The starting design is a nanobody modelled with all three CDR loops against an exosome protein from the TACK group of archaea. All structures and binding outcomes described here are computed predictions, not measurements.

Target sequence: MMKMEISFIVHATEDYDKILNALKNTLGVETRRFSRRDLSGHYGNPLIYCKINLDSRESNTVLTRIRDRLDPIDLQFLKQSIDEYYDRNSLYIRLDKQYLCKGQVKFVITDPIKIVVRNIKLDRLMKILFE

Starting design: EVQLVESGGGLVQAGGSLRLSCAASGRTEYIGTMGWFRQAPGKERTFVARIAFMSEKTYYADSVKGRFTISRDNAKNTVYLQMNSLKPEDTAIYYCAARGFFSSSGGYDYWGQGTQVTVSS

The two are predicted to dock like this:
Amino acid sequence: MMKMEISFIVHATEDYDKILNALKNTLGVETRRFSRRDLSGHYGNPLIYCKINLDSRESNTVLTRIRDRLDPIDLQFLKQSIDEYYDRNSLYIRLDKQYLCKGQVKFVITDPIKIVVRNIKLDRLMKILFE
Amino acid sequence: EVQLVESGGGLVQAGGSLRLSCAASGRTEYIGTMGWFRQAPGKERTFVARIAFMSEKTYYADSVKGRFTISRDNAKNTVYLQMNSLKPEDTAIYYCAARGFFSSSGGYDYWGQGTQVTVSS
Repeated sequence: MMKMEISFIVHATEDYDKILNALKNTLGVETRRFSRRDLSGHYGNPLIYCKINLDSRESNTVLTRIRDRLDPIDLQFLKQSIDEYYDRNSLYIRLDKQYLCKGQVKFVITDPIKIVVRNIKLDRLMKILFE
Repeated sequence: EVQLVESGGGLVQAGGSLRLSCAASGRTEYIGTMGWFRQAPGKERTFVARIAFMSEKTYYADSVKGRFTISRDNAKNTVYLQMNSLKPEDTAIYYCAARGFFSSSGGYDYWGQGTQVTVSS
């Protein structure tokens, strides 16, 4: 069955509650189940590592919210290049925190909201994202 | 707004090795894929290898599979091409290229100036 893991780092200068509210309001994540782990960064600075595991129904909700917030041109390119995001029954995407706080979805490589969807066949994933 | 600088080219004997580097600078947080292309004298530029940043999958032209390895150093915004068992037909200018997640053409938007690789018999 499809499962999703969402994880991210909160830096000392960032607002933990604001990021969680963005996940709730933009992607429909029930955020009270987030685990948090306090860490020290490279220079001893405080960091918070946040993670949640979502079931198949919750995962479908998040994927459809992402789909609905990408414009048609971006969806077309995602469809054409899906193999760069999908490997061995898993989808890997990373979202910009600041755009998410604005209710928007934008892919980013640095300091992301990291999303990994596991145990999903490609044809099922293509139906969720592109139909 | 993204600049790519290649290094590591040179002259090497057949059977030898070289490691190319491509350092990216500028608005690099939105790069989704980086790769290497090459152009031999009198030939069209051709694909060599690429790495997708989200899945970390690597892709190779058939002519280089098993001999070349692309890798990435996230901390340095740098992509490498390790070239082993080099042959005279690998002689070319090697270009680094990059594109975003949602490139309109499906092609590469950013290109380096190239680095010469010459493989002697």

Residues are numbered sequentially along each chain, not by an antibody scheme. The binder's R50 and Y59 engage the acidic target residue D83, while its T33, R50 and R99 converge on target E84. Nearby, binder Y30, F53, M54 and F101 cover a largely hydrophobic patch that includes target Y85, F107, V108 and I109, and binder F102 lies against target D74, F77 and F107. Each round modifies the parent sequence, meaning the best design so far, and is judged against it.

Round 1. Is K57R/R99Y/F102H predicted to be affinity-enhancing, affinity-reducing or neutral?

Result: Strongly affinity-reducing in the prediction. The variant cannot be placed reliably on the target, so its contacts are unknown. Tyrosine cannot reproduce R99's salt bridge to target E84, and histidine is more polar than F102, but neither effect can be separated from that of K57R.

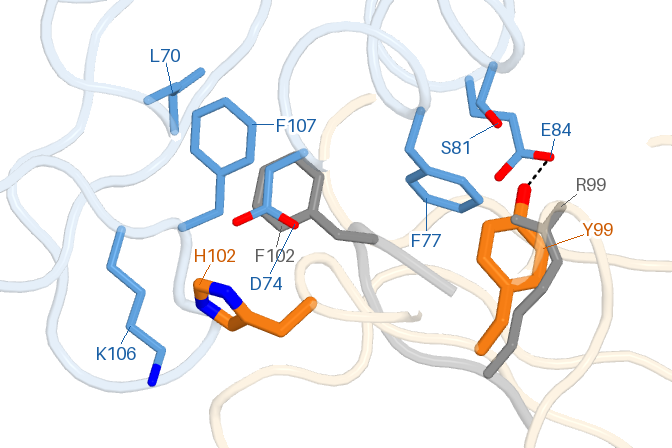
F102H and R99Y, with old side chains in gray, new ones in orange, and target residues including F77, E84 and F107 in blue. Only one of the repeated predictions is pictured each time, with dashes for its possible hydrogen bonds; a bond that most other predictions lack is treated as absent in the text.

Round 2. Would Y59H change how strongly the binder is predicted to hold the target?

Result: Yes, it is predicted to bind far more weakly. Y59 hydrogen-bonds to both the side chain and the backbone of target D83. No dependable pose emerges for the variant, but the shorter histidine probably cannot reproduce that pair of bonds.

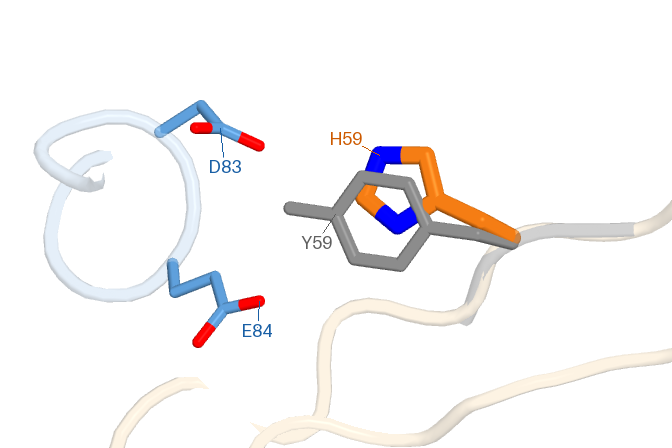
Y59H, laid onto the earlier design's pose, beside target D83 and E84.

Round 3. What would you expect if I31V/A52P/S104Y were applied to the binder?

Result: Expect much weaker binding. In the parent sequence, I31 grazes target I109, A52 rests on target E84 and S104 on target F77. Proline may distort CDR2, or tyrosine may crowd the interface, though there is no trustworthy pose to test either idea.

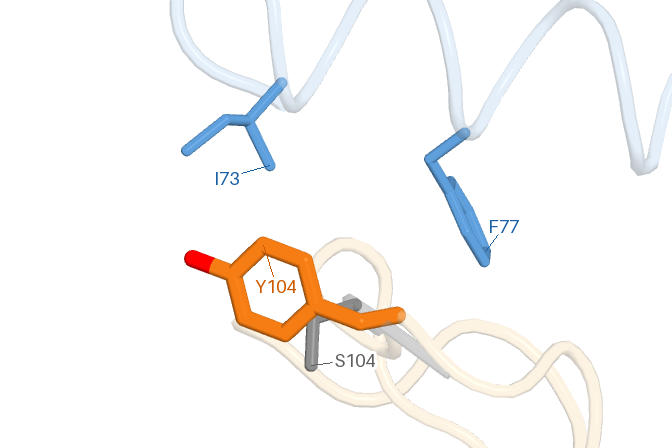
S104Y beside target I73 and F77.

Round 4. Does Y30V sacrifice predicted binding strength?

Result: Yes, a great deal of it. Y30 hydrogen-bonds to target D96 and lies against target K106 and V108. The variant's placement is uncertain, but valine has neither the hydroxyl nor the broad ring, which likely explains the loss.

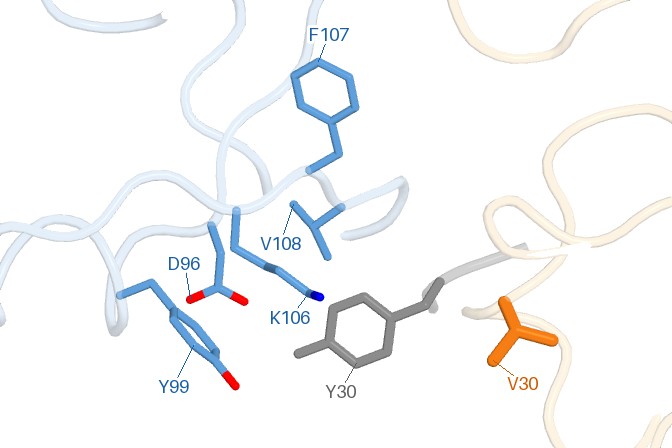
Y30V among target D96, K106 and V108.

Round 5. Tighter or looser predicted binding after Y30W/F101V/S103L?

Result: Much looser, with no convincing model of the complex. Tryptophan keeps a ring at binder position 30 but lacks tyrosine's hydroxyl. Valine offers less surface than F101 to target Y85, F107 and V108, while S103 only brushes target F77 to begin with. Any of the three substitutions could contribute.

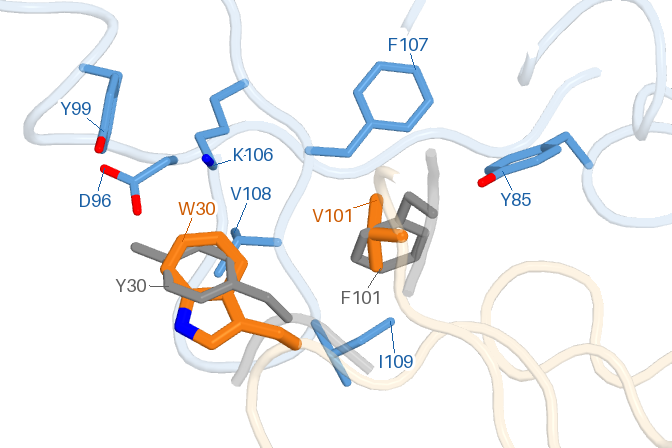
F101V and Y30W with target Y85, D96, F107 and V108.

Round 6. Does Y30L/Y59K/F102K damage modelled binding?

Result: It does; modelled binding suffers badly, and the pose is unresolved. The tyrosines that bond to target D96 and D83 both go, and a charge replaces the ring lying on target F77 and F107. Any attraction between the new lysines and the target's aspartates appears insufficient to compensate.

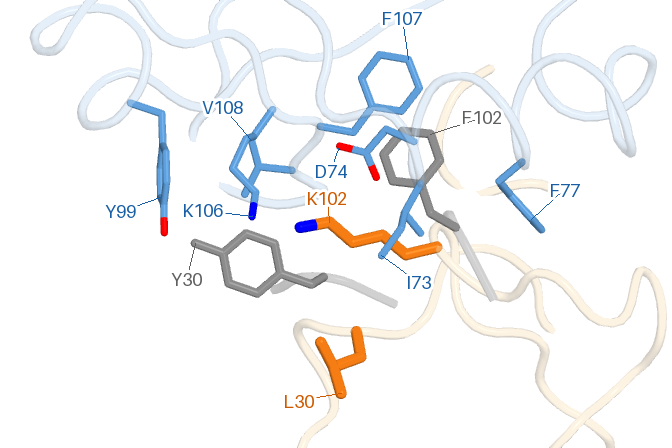
F102K and Y30L with target D74, F77, K106 and V108.

Round 7. How would you classify K57Y/F102M/S103V: predicted to enhance affinity, reduce it or leave it alone?

Result: Predicted to reduce it sharply. The binder gives up K57's positive charge beside target D87 and F102's ring against target F77 and F107. Either loss could matter, as could the valine, but the new contacts cannot be modelled with confidence.

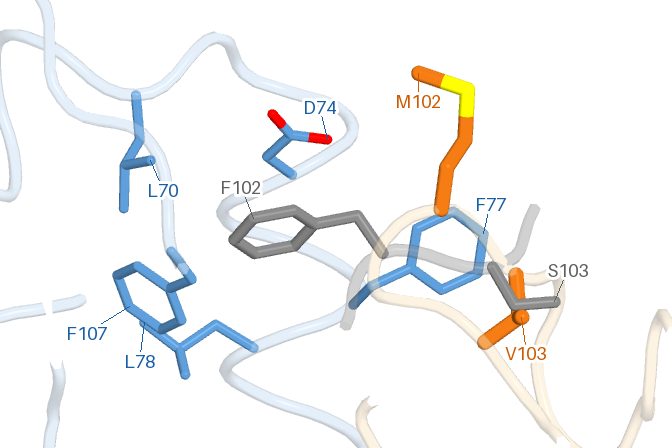
F102M and S103V, laid onto the earlier design's pose, near target D74, F77 and F107.

Round 8. Would I31T leave the binder gripping the target any differently in the model?

Result: Yes, more strongly in the model, and I31T joins the parent sequence. Threonine, like isoleucine, only skims target I109, so its own contacts do not explain the gain. Binder F101 now also reaches target I109, suggesting a small adjustment between the loops.

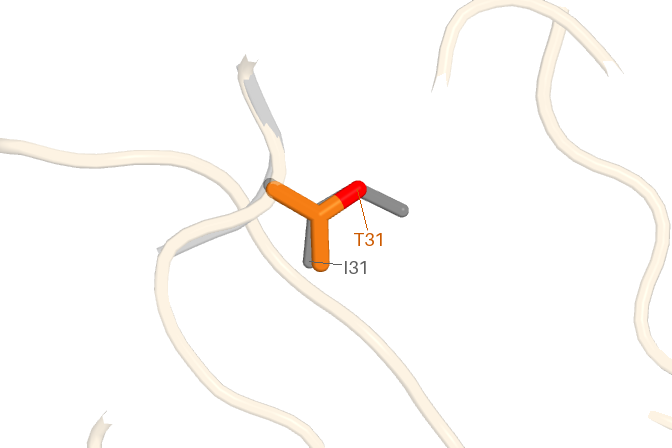
I31T, with no target residue close enough to be drawn.

Round 9. What would you expect from Y30N?

Result: Expect far weaker binding. The variant has no reliable pose. Asparagine can form hydrogen bonds, but it is probably too short to reach target D96 while covering target K106 and V108. Together with Y30V, this suggests that neither a small polar nor a small hydrophobic side chain can stand in for tyrosine.

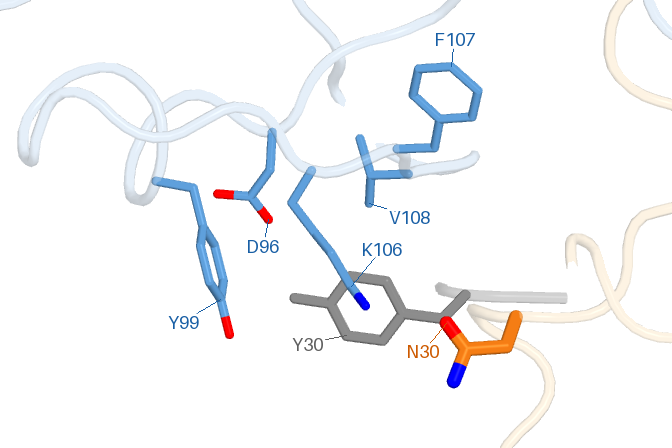
Y30N among target D96, K106 and V108.

Round 10. Does E29G/S55T/G100R sacrifice predicted binding strength?

Result: No, predicted strength improves, and all three substitutions are carried forward. G29 loses glutamate's packing against target V108 and T110 but keeps the backbone hydrogen bond with target I109. T55 retains one of serine's two hydrogen bonds to the backbone of target E84, and its packing spreads from target Y85 to E84, Y86, D87 and Y92 as well. Binder position 100 makes no steady contact before or after. Threonine's extra methyl is a plausible contributor, though it is not tested alone.

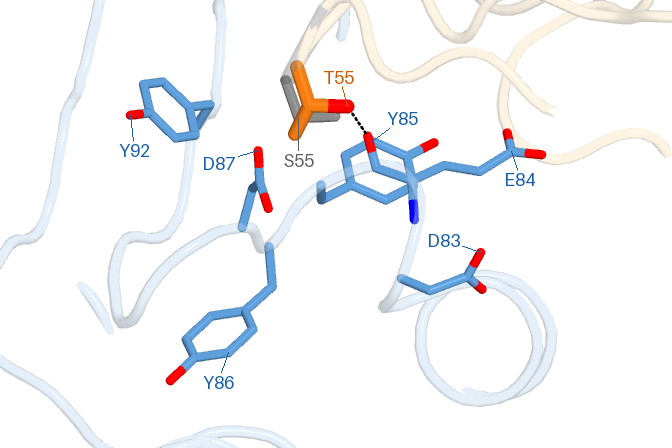
S55T beside target E84, Y85, Y86, D87 and Y92.

Round 11. Tighter or looser modelled binding after G29S/Y59V/F102P?

Result: Far looser in the model. S29 adds a hydrogen bond to target T110, but V59 loses tyrosine's hold on target D83 and E84. P102 touches target D74 and F77 while giving up target L70 and F107, and its neighbor F101 comes off target V108 and I109. These losses seem to outweigh the new bond.

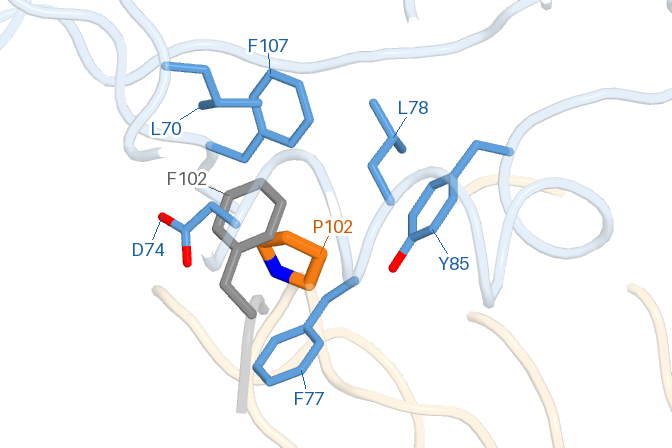
F102P with target L70, D74, F77 and F107.

Round 12. Does S104K damage predicted binding to the target?

Result: It doesn't; predicted binding is about the same, and the parent sequence stays as it is. S104 has no steady contact at this stage, and lysine only grazes target F77, which is consistent with so little change.

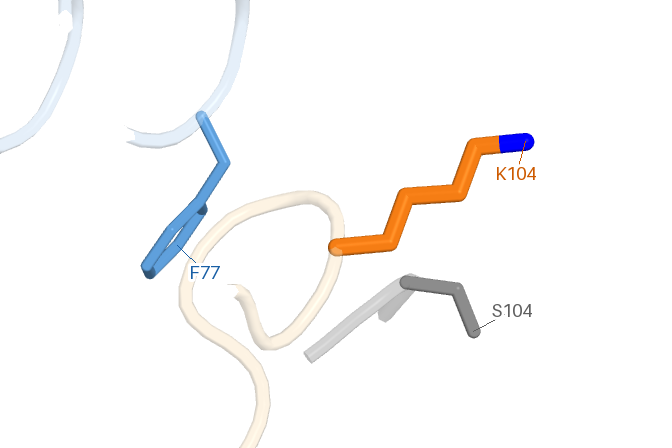
S104K beside target F77.

Round 13. Is E56D/S104K/D109Q computed to be affinity-enhancing, affinity-reducing or neutral?

Result: Affinity-enhancing by computation, and it becomes the parent sequence. K104 now rests against target F77, while T55 lets go of target Y86 and D87. Binder positions 56 and 109 have no steady target contact in either form. Since S104K alone is neutral, one or both companions probably matter, perhaps through loop shape or reduced negative charge, but the contacts do not show how.

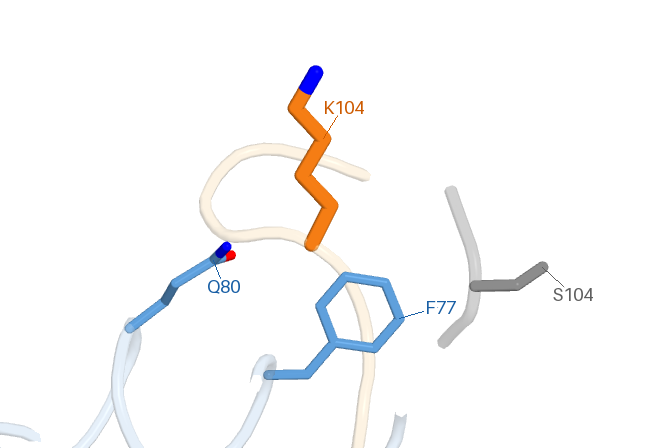
S104K near target F77 and Q80, with the old binder laid onto the new pose.

Round 14. Would Y59R/R99H/K104I make any difference to predicted binding?

Result: Yes, predicted binding is much weaker. R59 scarcely meets target D83 despite their opposite charges, H99 trades the salt bridge with target E84 for packing on target F77, and I104 leaves that ring to brush target I73. New bonds from binder R50 to target D83 and from F102's backbone to target D74 apparently cannot make up the difference.

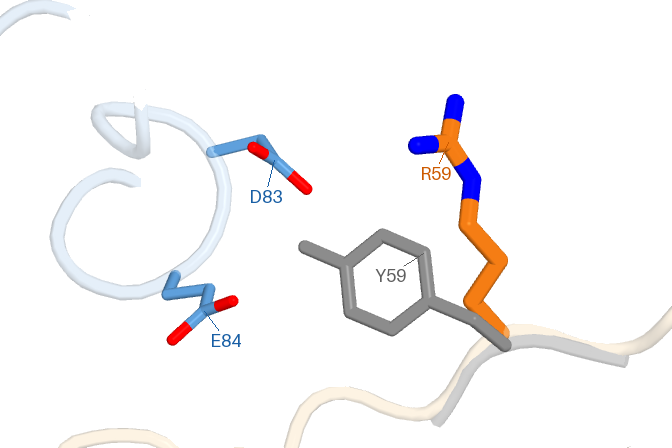
Y59R beside target D83 and E84.

Round 15. What would you expect if the binder carried G29D/Y59D/R99I?

Result: Expect a large drop in binding. D29 gains a hydrogen bond and packing with target T110, but D59 and I99 make no lasting contact. The bonds to target D83 from Y59 vanish, as do the salt bridges to target E84 from both R99 and R50. Aspartate at position 59 may also be repelled by this acidic patch.

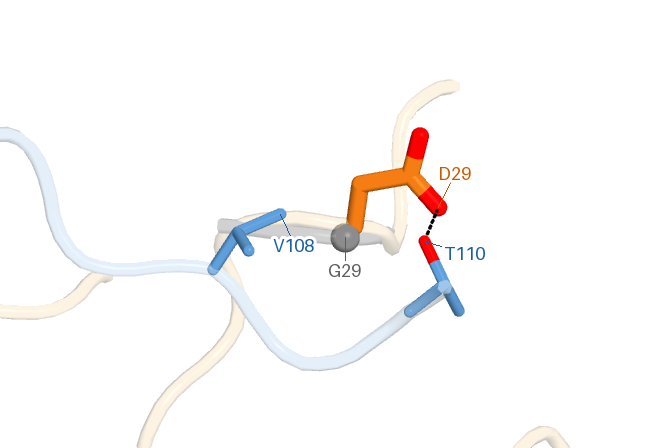
G29D beside target V108 and T110.

Round 16. Does F101I sacrifice computed binding strength?

Result: Yes, computed strength falls steeply. Isoleucine still contacts target F107, V108 and I109, but a hydrogen bond from its backbone replaces the packing against target Y85. Binder K104 also slips off target F77. Hydrophobicity alone seems insufficient here, and the site probably favors a large, flat ring.

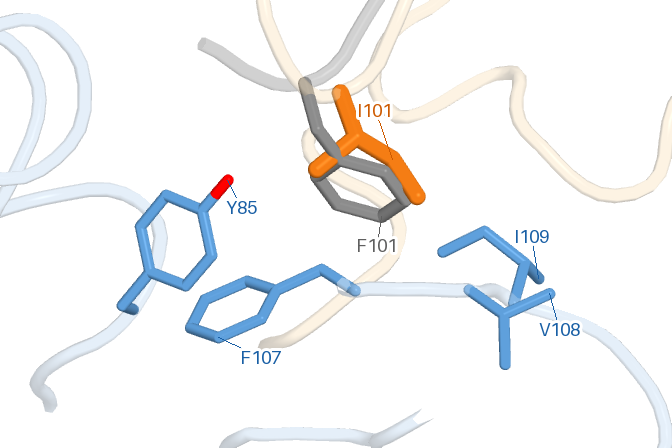
F101I among target Y85, F107, V108 and I109.

Round 17. Tighter or looser predicted binding after S105G?

Result: Looser, by prediction. Serine lightly touches target Q80 and S81, and glycine lightly touches target F77 and Q80, while binder F102 gains packing on target F77. These contacts do not explain the decline; glycine may make CDR3 too flexible.

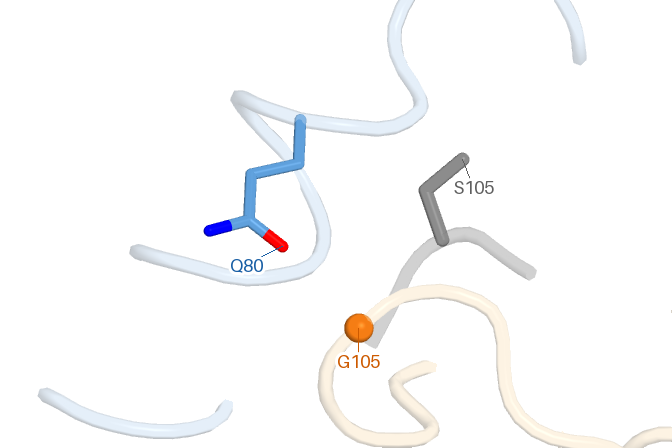
S105G near target Q80, with the old binder laid onto the new pose.

Round 18. Does T33F damage modelled binding?

Result: It does; modelled binding suffers. Phenylalanine lies against target E84 and Y85 but forfeits threonine's hydrogen bond to that glutamate. Covering a charged group while removing its polar partner probably costs more than the added packing returns.

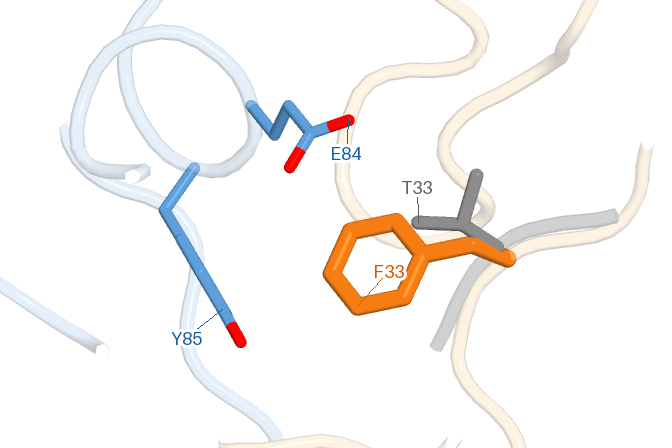
T33F beside target E84 and Y85.

The best design overall comes from round 13. It carries E29G/I31T/S55T/E56D/G100R/S104K/D109Q, has a confidently modelled interface, and is predicted to bind far better than the starting design.

Final design: EVQLVESGGGLVQAGGSLRLSCAASGRTGYTGTMGWFRQAPGKERTFVARIAFMTDKTYYADSVKGRFTISRDNAKNTVYLQMNSLKPEDTAIYYCAARRFFSKSGGYQYWGQGTQVTVSS

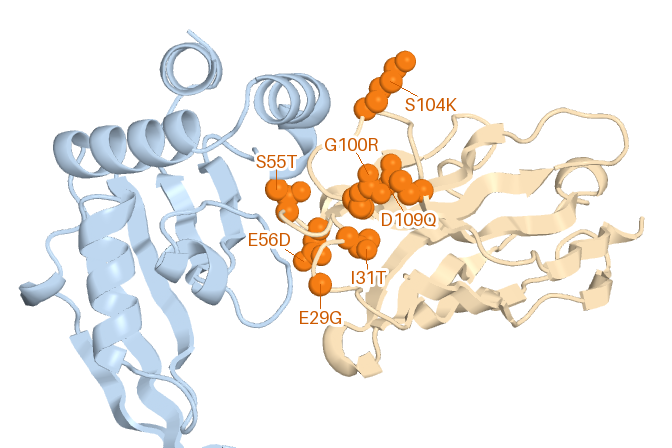
The whole final complex, with the target in pale blue, the binder in pale orange, and side chains that differ from the start as orange spheres.

Against this target, the predictions favor aromatic side chains at three binder positions: Y30 for target D96, K106 and V108, Y59 for target D83, and F101 for target Y85 and F107 to I109. Single substitutions at each are very costly in the model. Binder F53, M54 and F102 extend the hydrophobic cover, although the first two are never varied and F102 changes only alongside other residues.

Around target D83 and E84, the predictions favor hydrogen-bond donors and well-placed positive charge: a small polar T33 and, on less direct evidence, R50, K57 and R99. The predicted gains come from keeping this core and adjusting its surroundings, with threonine at binder position 31 helping alone and the sets containing T55 and K104 helping as groups. The models argue against shrinking the aromatic anchors, swapping Y59 for a charged residue, trading polar bonds to target E84 for bulk, or placing glycine at binder position 105.